# Side-chain edits in a minibinder against the putative RNase MJ1548

Target, putative RNase MJ1548 from Methanocaldococcus jannaschii: MRLQKGLYYISLQVCVDITMDVVAMLVKDIGLNVEDDYTNIKKLLKHDVITKDEATLLKQYNRLRNAIVHKYDKIKLRSCKRRFKKN

Starting binder, 63 residues: MPDYSLKQFQELLARTQRLKAIVDILLEMGPVQAELFNLIQRIVNKFERKVKKRVAEKKAEMN

This is the structural model for those sequences.
Amino acid sequence: MRLQKGLYYISLQVCVDITMDVVAMLVKDIGLNVEDDYTNIKKLLKHDVITKDEATLLKQYNRLRNAIVHKYDKIKLRSCKRRFKKN
Amino acid sequence: MPDYSLKQFQELLARTQRLKAIVDILLEMGPVQAELFNLIQRIVNKFERKVKKRVAEKKAEMN
Repeated sequence: MRLQKGLYYISLQVCVDITMDVVAMLVKDIGLNVEDDYTNIKKLLKHDVITKDEATLLKQYNRLRNAIVHKYDKIKLRSCKRRFKKN
Repeated sequence: MPDYSLKQFQELLARTQRLKAIVDILLEMGPVQAELFNLIQRIVNKFERKVKKRVAEKKAEMN
């Protein structure tokens, strides 16, 4: 396998961050307050800037990015501390 | 979308077009996440069209 798998996960995190920044800019551009990524996506959907399908895809990418970050944190904390969980 | 002035919509259009150019460059460089950037490019292009429409409407109101 090429180096693409390692670059894919790092690239995904960065690209999702860039994408959520674009989402936030659009929220501000339509005169609304910028909040967390999920709320911003919902705001764009509510105001018909994006379609339901587009909102679903954006939410999925955001969940995937968050799962990757938590997975790495959980592995590190598990070896040194309690298992990473909600509390 | 707020009922911005003509000048405000023109400034928004210019900002939107700069954002579009940045996304176009990211796609041209061949990013690993082409599907994600294609999605956001489509969204930004749609938004640009809406802003262009608002600019045209505001210009018509001045006549």

The site is mostly helical. A largely nonpolar strip runs from target Y8 through C15, I18 and V22 to I30, with the acidic D29 and E54 alongside. Binder helix 2 lies along this strip, while helix 1 and the N-terminal loop meet the region around target D29.

All structures and binding effects here are computed, and confirming them would take experiments. Each step edits the reference, the best binder so far, and is compared with it. Edits carry forward only where stated.

1. What does L39I+R42S do? In binder helix 2, L39 rests against target E54, L57 and L58, while R42 has no steady partner. Result: The pair ranks lower than the reference. I39 keeps only target L57, and S42 grazes target E54. Isoleucine branches close to the backbone and may fit this patch less well, though the lost positive charge could also matter.

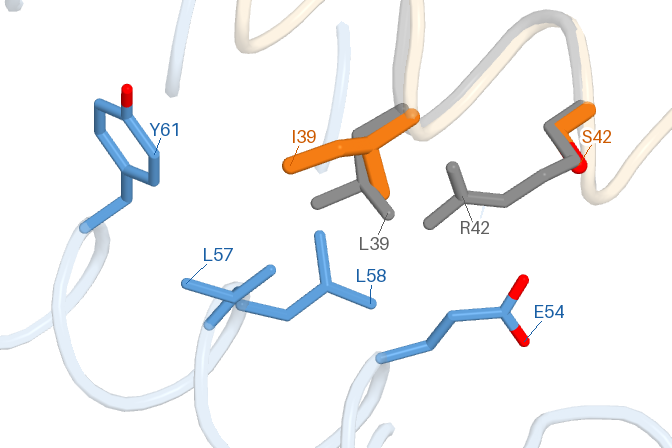
L39I+R42S near target E54, L57, L58 and Y61, with old side chains in gray, new ones in orange and target residues in blue. Throughout, dashed lines are the polar contacts of just the one model drawn; the discussion ignores those that don't recur across predictions.

2. How does L12Y+F37L fare? Binder L12, in helix 1, touches target D29, and F37, in helix 2, covers target C15 and I18. Result: The variant scores far below the reference. Neither new side chain can be placed reliably, so the contacts cannot show which edit is responsible.

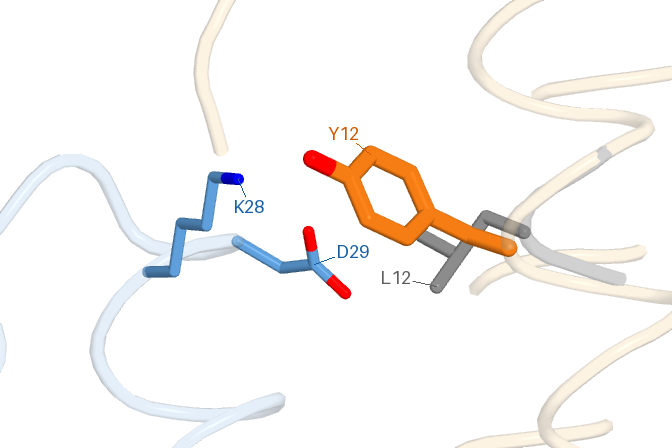
L12Y near target K28 and D29, with the old binder overlaid on the new pose.

3. What follows from P2I? P2 sits in the binder's N-terminal loop, against target I30. Result: The edit is predicted to destabilize the complex greatly. I2 meets target G31 instead of I30. Proline restricts the backbone, and that stiffness may help position the loop.

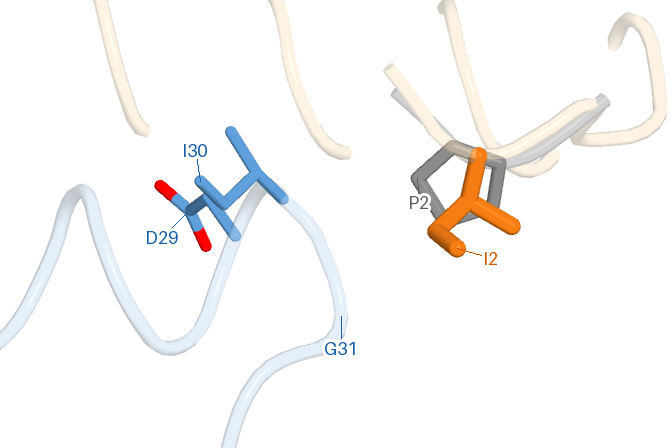
P2I beside target D29, I30 and G31.

4. What is the effect of Q33A? Q33, in the loop before binder helix 2, hydrogen-bonds to the backbone of target Y8 and lies against target Y8, L12 and C15. Result: This design is expected to be a much weaker binder. A33 retains only target C15, and binder F37 loses target I18, although binder L26, M29 and V32 find new contacts. Glutamine's reach and amide group probably anchor this end of the interface in a way a methyl group cannot.

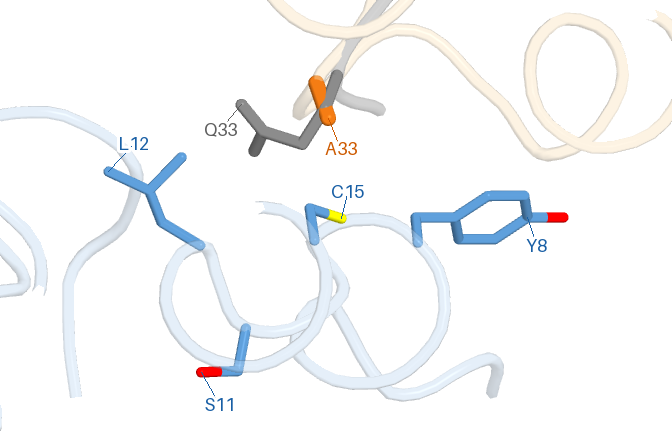
Q33A with target Y8, S11, L12 and C15.

5. Where does K46M rank? K46, in binder helix 2, forms a salt bridge with target E54. Result: It ranks lower than the reference. M46 has no lasting contact with the target. Methionine is long and flexible like lysine but uncharged, which points to the missing salt bridge as the cause.

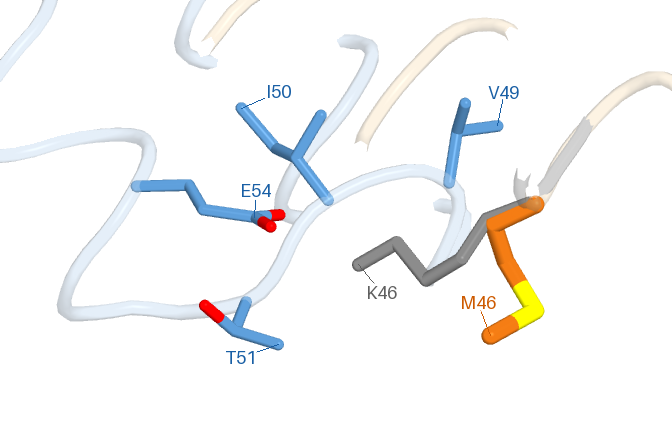
K46M near target V49, I50, T51 and E54.

6. What happens with Y4H+Q33Y? Both binder loop residues hydrogen-bond to the target backbone, Y4 at D29 and Q33 at Y8. Result: The pair falls far below the reference in the ranking. The placement of both new residues is uncertain. Disrupted hydrogen bonds at the two ends of the site are a plausible cause, but the edits cannot be separated here.

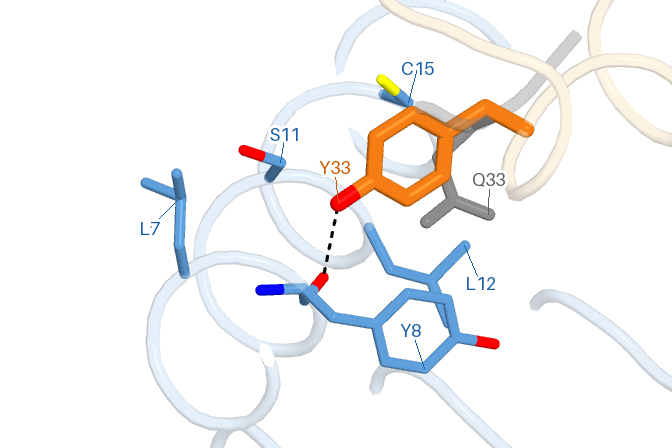
Q33Y among target L7, Y8, S11, L12 and C15.

7. How does P2W compare? The binder's loop proline leans on target I30. Result: The variant scores below the reference. W2 still touches target I30, and new contacts appear from binder M1 to target L32 and H47, and from binder I22 to target L3. These gains do not explain the decline. As with P2I, losing proline's backbone constraint may be the cost.

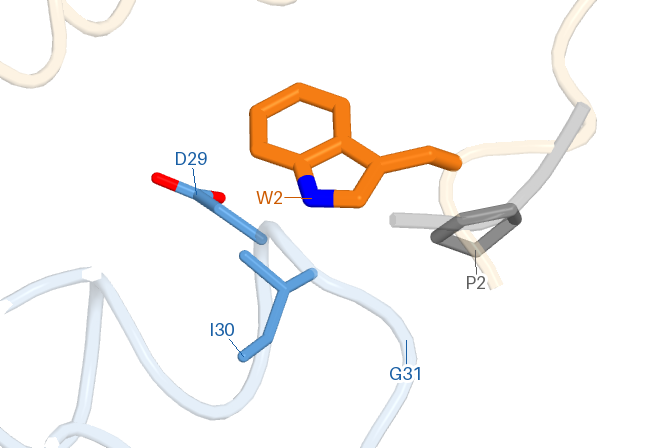
P2W beside target D29, I30 and G31.

8. What does F37L do alone? The ring of F37, in binder helix 2, contacts target C15 and I18. Result: The design ranks slightly higher and becomes the reference. L37 keeps target C15, while binder L26 takes up the contact with target I18. The smaller side chain may let the helices settle more comfortably. This also suggests that L12Y was the main problem in step 2.

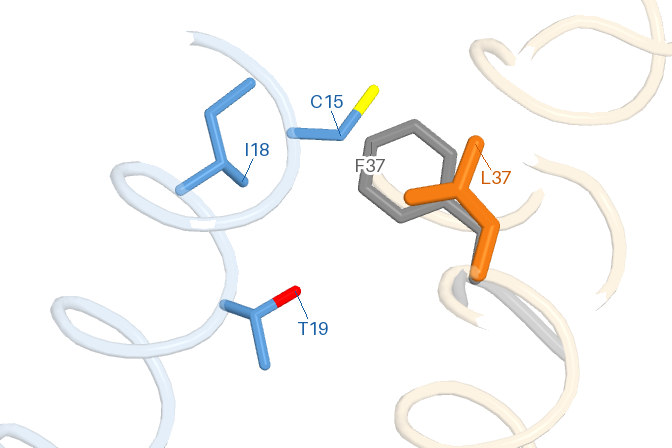
F37L with target C15, I18 and T19.

9. What comes of L36F+V44L? In binder helix 2, L36 nestles among target C15, V16, T19 and Y61, and V44 only just reaches target V22. Result: Together the edits are predicted to destabilize the complex severely. F36 trades target T19 for target L12, and L44 still only grazes V22. Binder L19 and L26 lose target V22 and I18 respectively, and Q33 loses a hydrogen bond to target S11. The added bulk may shift the binder along the site.

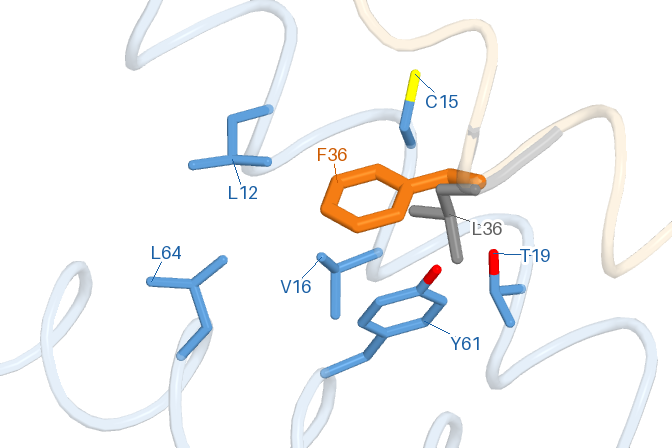
L36F among target L12, C15, V16, T19, Y61 and L64.

10. How does L36M fare? This time only the binder leucine lying between target C15, V16, T19 and Y61 changes. Result: It scores far below the reference. Like phenylalanine, M36 gains target L12 and gives up T19, and the bond from binder Q33 to target S11 disappears again. Both replacements are nonpolar, so this position seems to need leucine's particular shape.

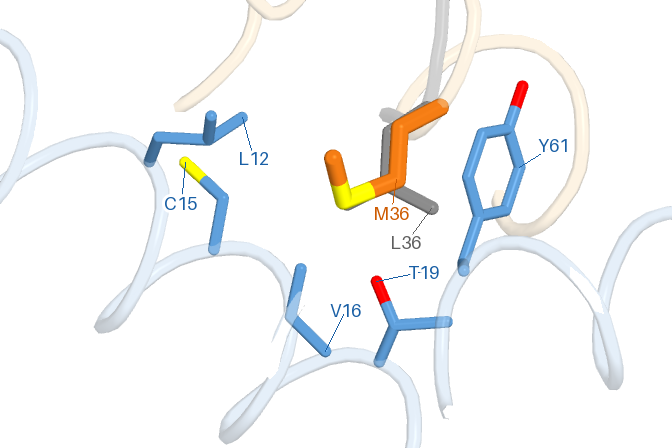
L36M among target L12, C15, V16, T19 and Y61.

11. What is the effect of K46R? The lysine in binder helix 2 pairs with target E54. Result: The edit is predicted to stabilize the complex and joins F37L in the reference. R46 preserves the salt bridge and adds a hydrogen bond to the backbone of target V49. Arginine's broad guanidinium group can serve both partners at once, which probably accounts for the gain.

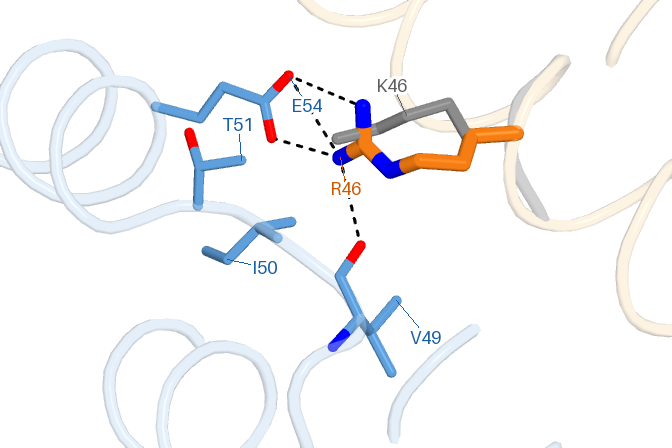
K46R near target V49, I50, T51 and E54.

12. What follows from R46F? Binder R46 links target E54 and the backbone of target V49. Result: A much weaker binder is expected. F46 has no reliable modelled position. A phenyl ring can supply neither polar interaction, and the outcome agrees with K46M in suggesting a need for positive charge here.

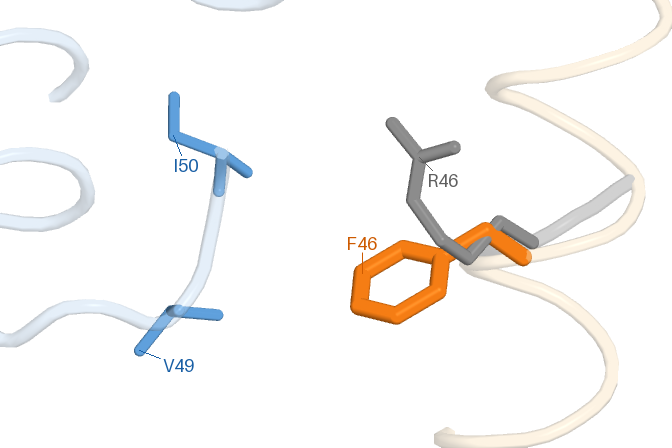
R46F near target V49 and I50, with the old binder overlaid on the new pose.

13. Where does L26F+L39Y rank? Binder L26, in helix 1, touches target I18, and L39, in helix 2, spans target E54, L57 and L58. Result: The pair ranks far lower. F26 stays on target I18, but Y39 holds only L57. Binder L36 also loses target T19, and R42 loses a salt bridge it makes to target E54 in the reference. The narrowed contact at position 39 echoes step 1 and hints that leucine fits best, though neither step changes it alone.

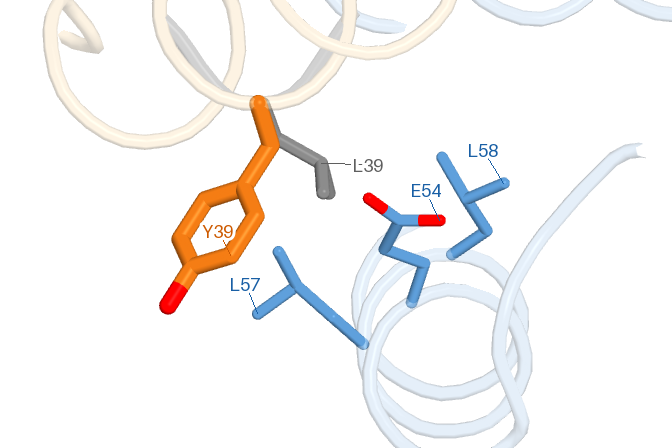
L39Y beside target E54, L57 and L58.

14. What happens with Y4H+I40M? Binder Y4 hydrogen-bonds to the backbone of target D29, and I40, in helix 2, sits on target T19 and V22. Result: The prediction is a strongly destabilized complex. H4 loses the bond and merely brushes target D29, while M40 keeps both partners. Y4H is shared with step 6, making the shorter histidine a suspect, but a poorer fit by methionine cannot be excluded.

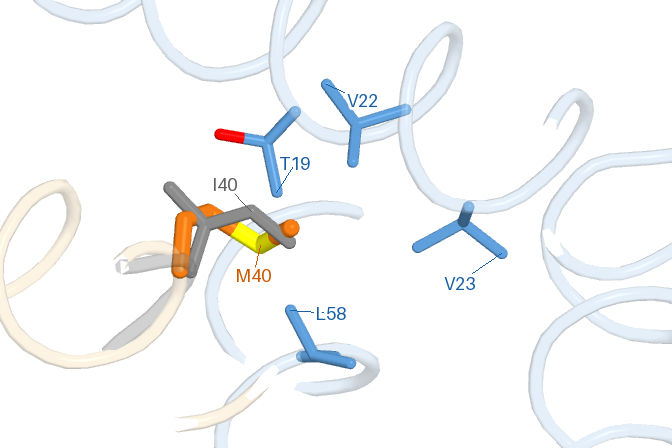
I40M with target T19, V22, V23 and L58.

15. How does L12I+V44L compare? Binder L12 lies against target D29, and V44 is at the edge of contact with target V22. Result: The variant scores above the reference, and both edits carry forward. I12 stays on target D29, and L44 now rests properly against V22. Binder P2 gains target G31, while binder L26 loses target I18. Leucine's extra reach may help at position 44, although it made no closer contact alongside L36F, and L12I may contribute too.

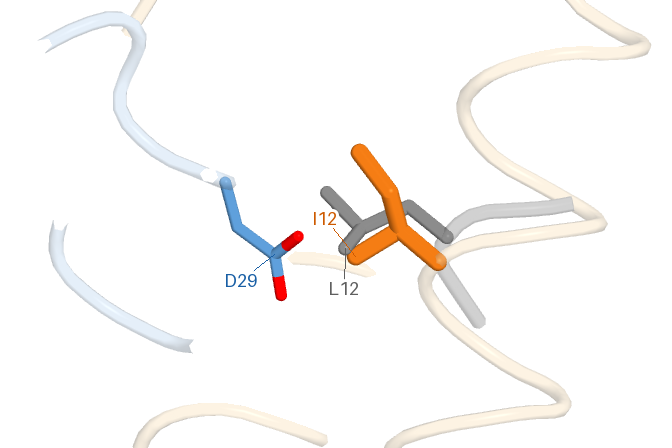
L12I beside target D29.

16. What does G30F+E35D do? G30, in the loop between the binder's helices, has no steady target contact, and E35, in helix 2, skims target Y61. Result: The pair ranks slightly higher and is kept in the reference. F30 lies against target S11 and C15, while D35 remains marginal. Binder L26 regains target I18, V32 meets target Y8, and L36 adds a backbone hydrogen bond to target Y61. The ring plausibly covers unused surface, but its share of the gain is not isolated.

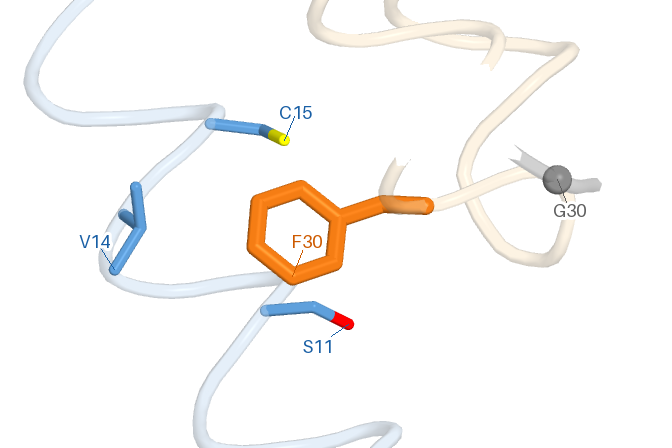
G30F near target S11, V14 and C15, with the old binder overlaid on the new pose.

17. What comes of M1L+D35W? M1, at the binder's tip, lightly touches target D29 and I30, and D35 has similarly faint contact with target Y61. Result: The design scores slightly below the reference. L1 settles on target I30, but W35 hardly engages Y61. Binder F30 gains target L7 and R42 pairs with target E54, while P2 loses target G31 and L39 loses target Y61. These mixed changes offer no clear explanation.

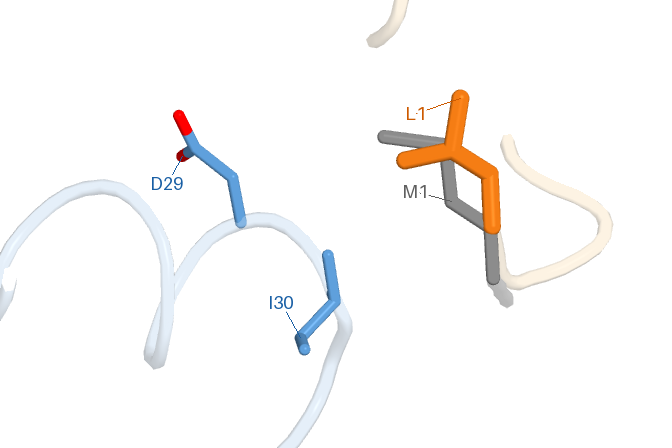
M1L beside target D29 and I30.

18. What is the effect of K50Y? K50, in binder helix 2, hydrogen-bonds to the backbone of target D48. Result: The variant ranks about level with the reference, which stays in place. Y50 makes no steady target contact, suggesting that the lysine's bond contributes little.

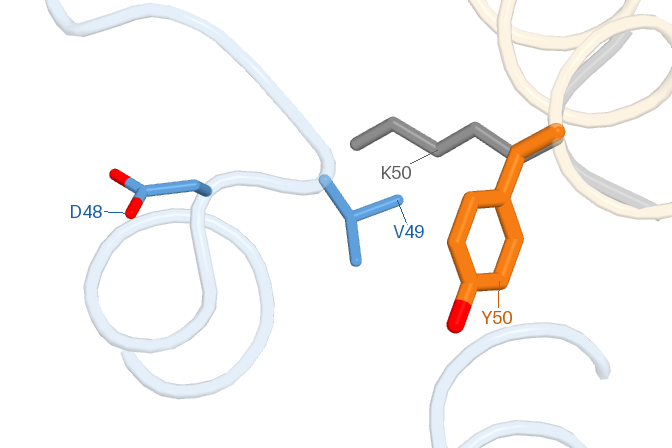
K50Y near target D48 and V49.

19. How does K50H fare? It replaces the same binder lysine, bonded to the backbone of target D48. Result: Predicted binding is essentially unchanged, and the reference keeps K50. H50 also lacks a lasting partner. Water may readily replace a hydrogen bond at this edge of the interface.

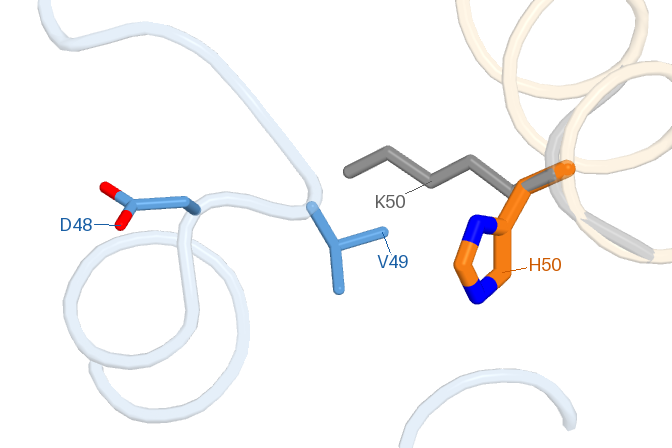
K50H near target D48 and V49.

The best design overall is the reference from step 16, carrying L12I+G30F+E35D+F37L+V44L+K46R. It is expected to be a much stronger binder than the start, and its interface is modelled with confidence.

Final binder: MPDYSLKQFQEILARTQRLKAIVDILLEMFPVQADLLNLIQRILNRFERKVKKRVAEKKAEMN

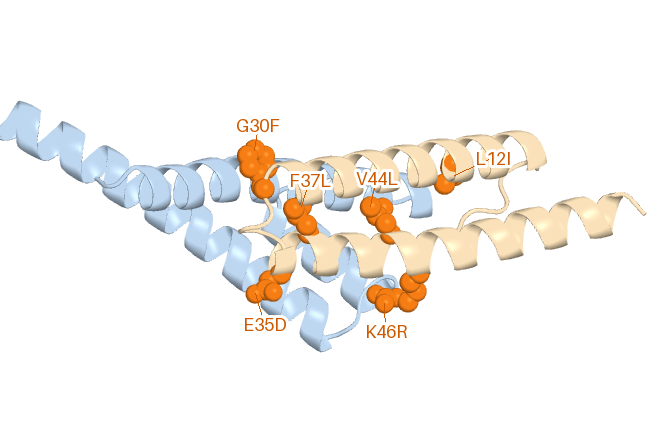
The final complex, with the target in pale blue, the binder in pale orange and side chains that differ from the start as orange spheres.

Against this target, the predictions favor a helix 2 face of closely fitted aliphatic side chains. Binder L36 is the clearest case, seated among target C15, V16, T19 and Y61, and leucine is slightly preferred to phenylalanine at position 37. Binder L39 by target L57 and L58, and I40 and L44 by target V22, are supported only by paired edits, as are I12 and F30. Binder R15, L19, I43 and F47 also line the interface but were never varied.

Around that face, the predictions favor specific polar anchors: binder Q33 bonded to the backbone of target Y8, and a positive residue at 46, preferably arginine, reaching target E54 and V49. They also favor keeping binder P2 by target I30, and probably Y4 by target D29. Binder position 50 is tolerant, accepting tyrosine or histidine with little predicted change.

The edits to avoid, by these predictions, are those that remove the charge at binder position 46, shorten Q33 to alanine, exchange P2 for a large nonpolar residue or put methionine at 36. Aromatic rings at 12, 33, 36 and 39 also call for caution, since each appears in a pair that ranks far lower. At the binder's established contacts, shape and polar pairing appear to matter more than added bulk.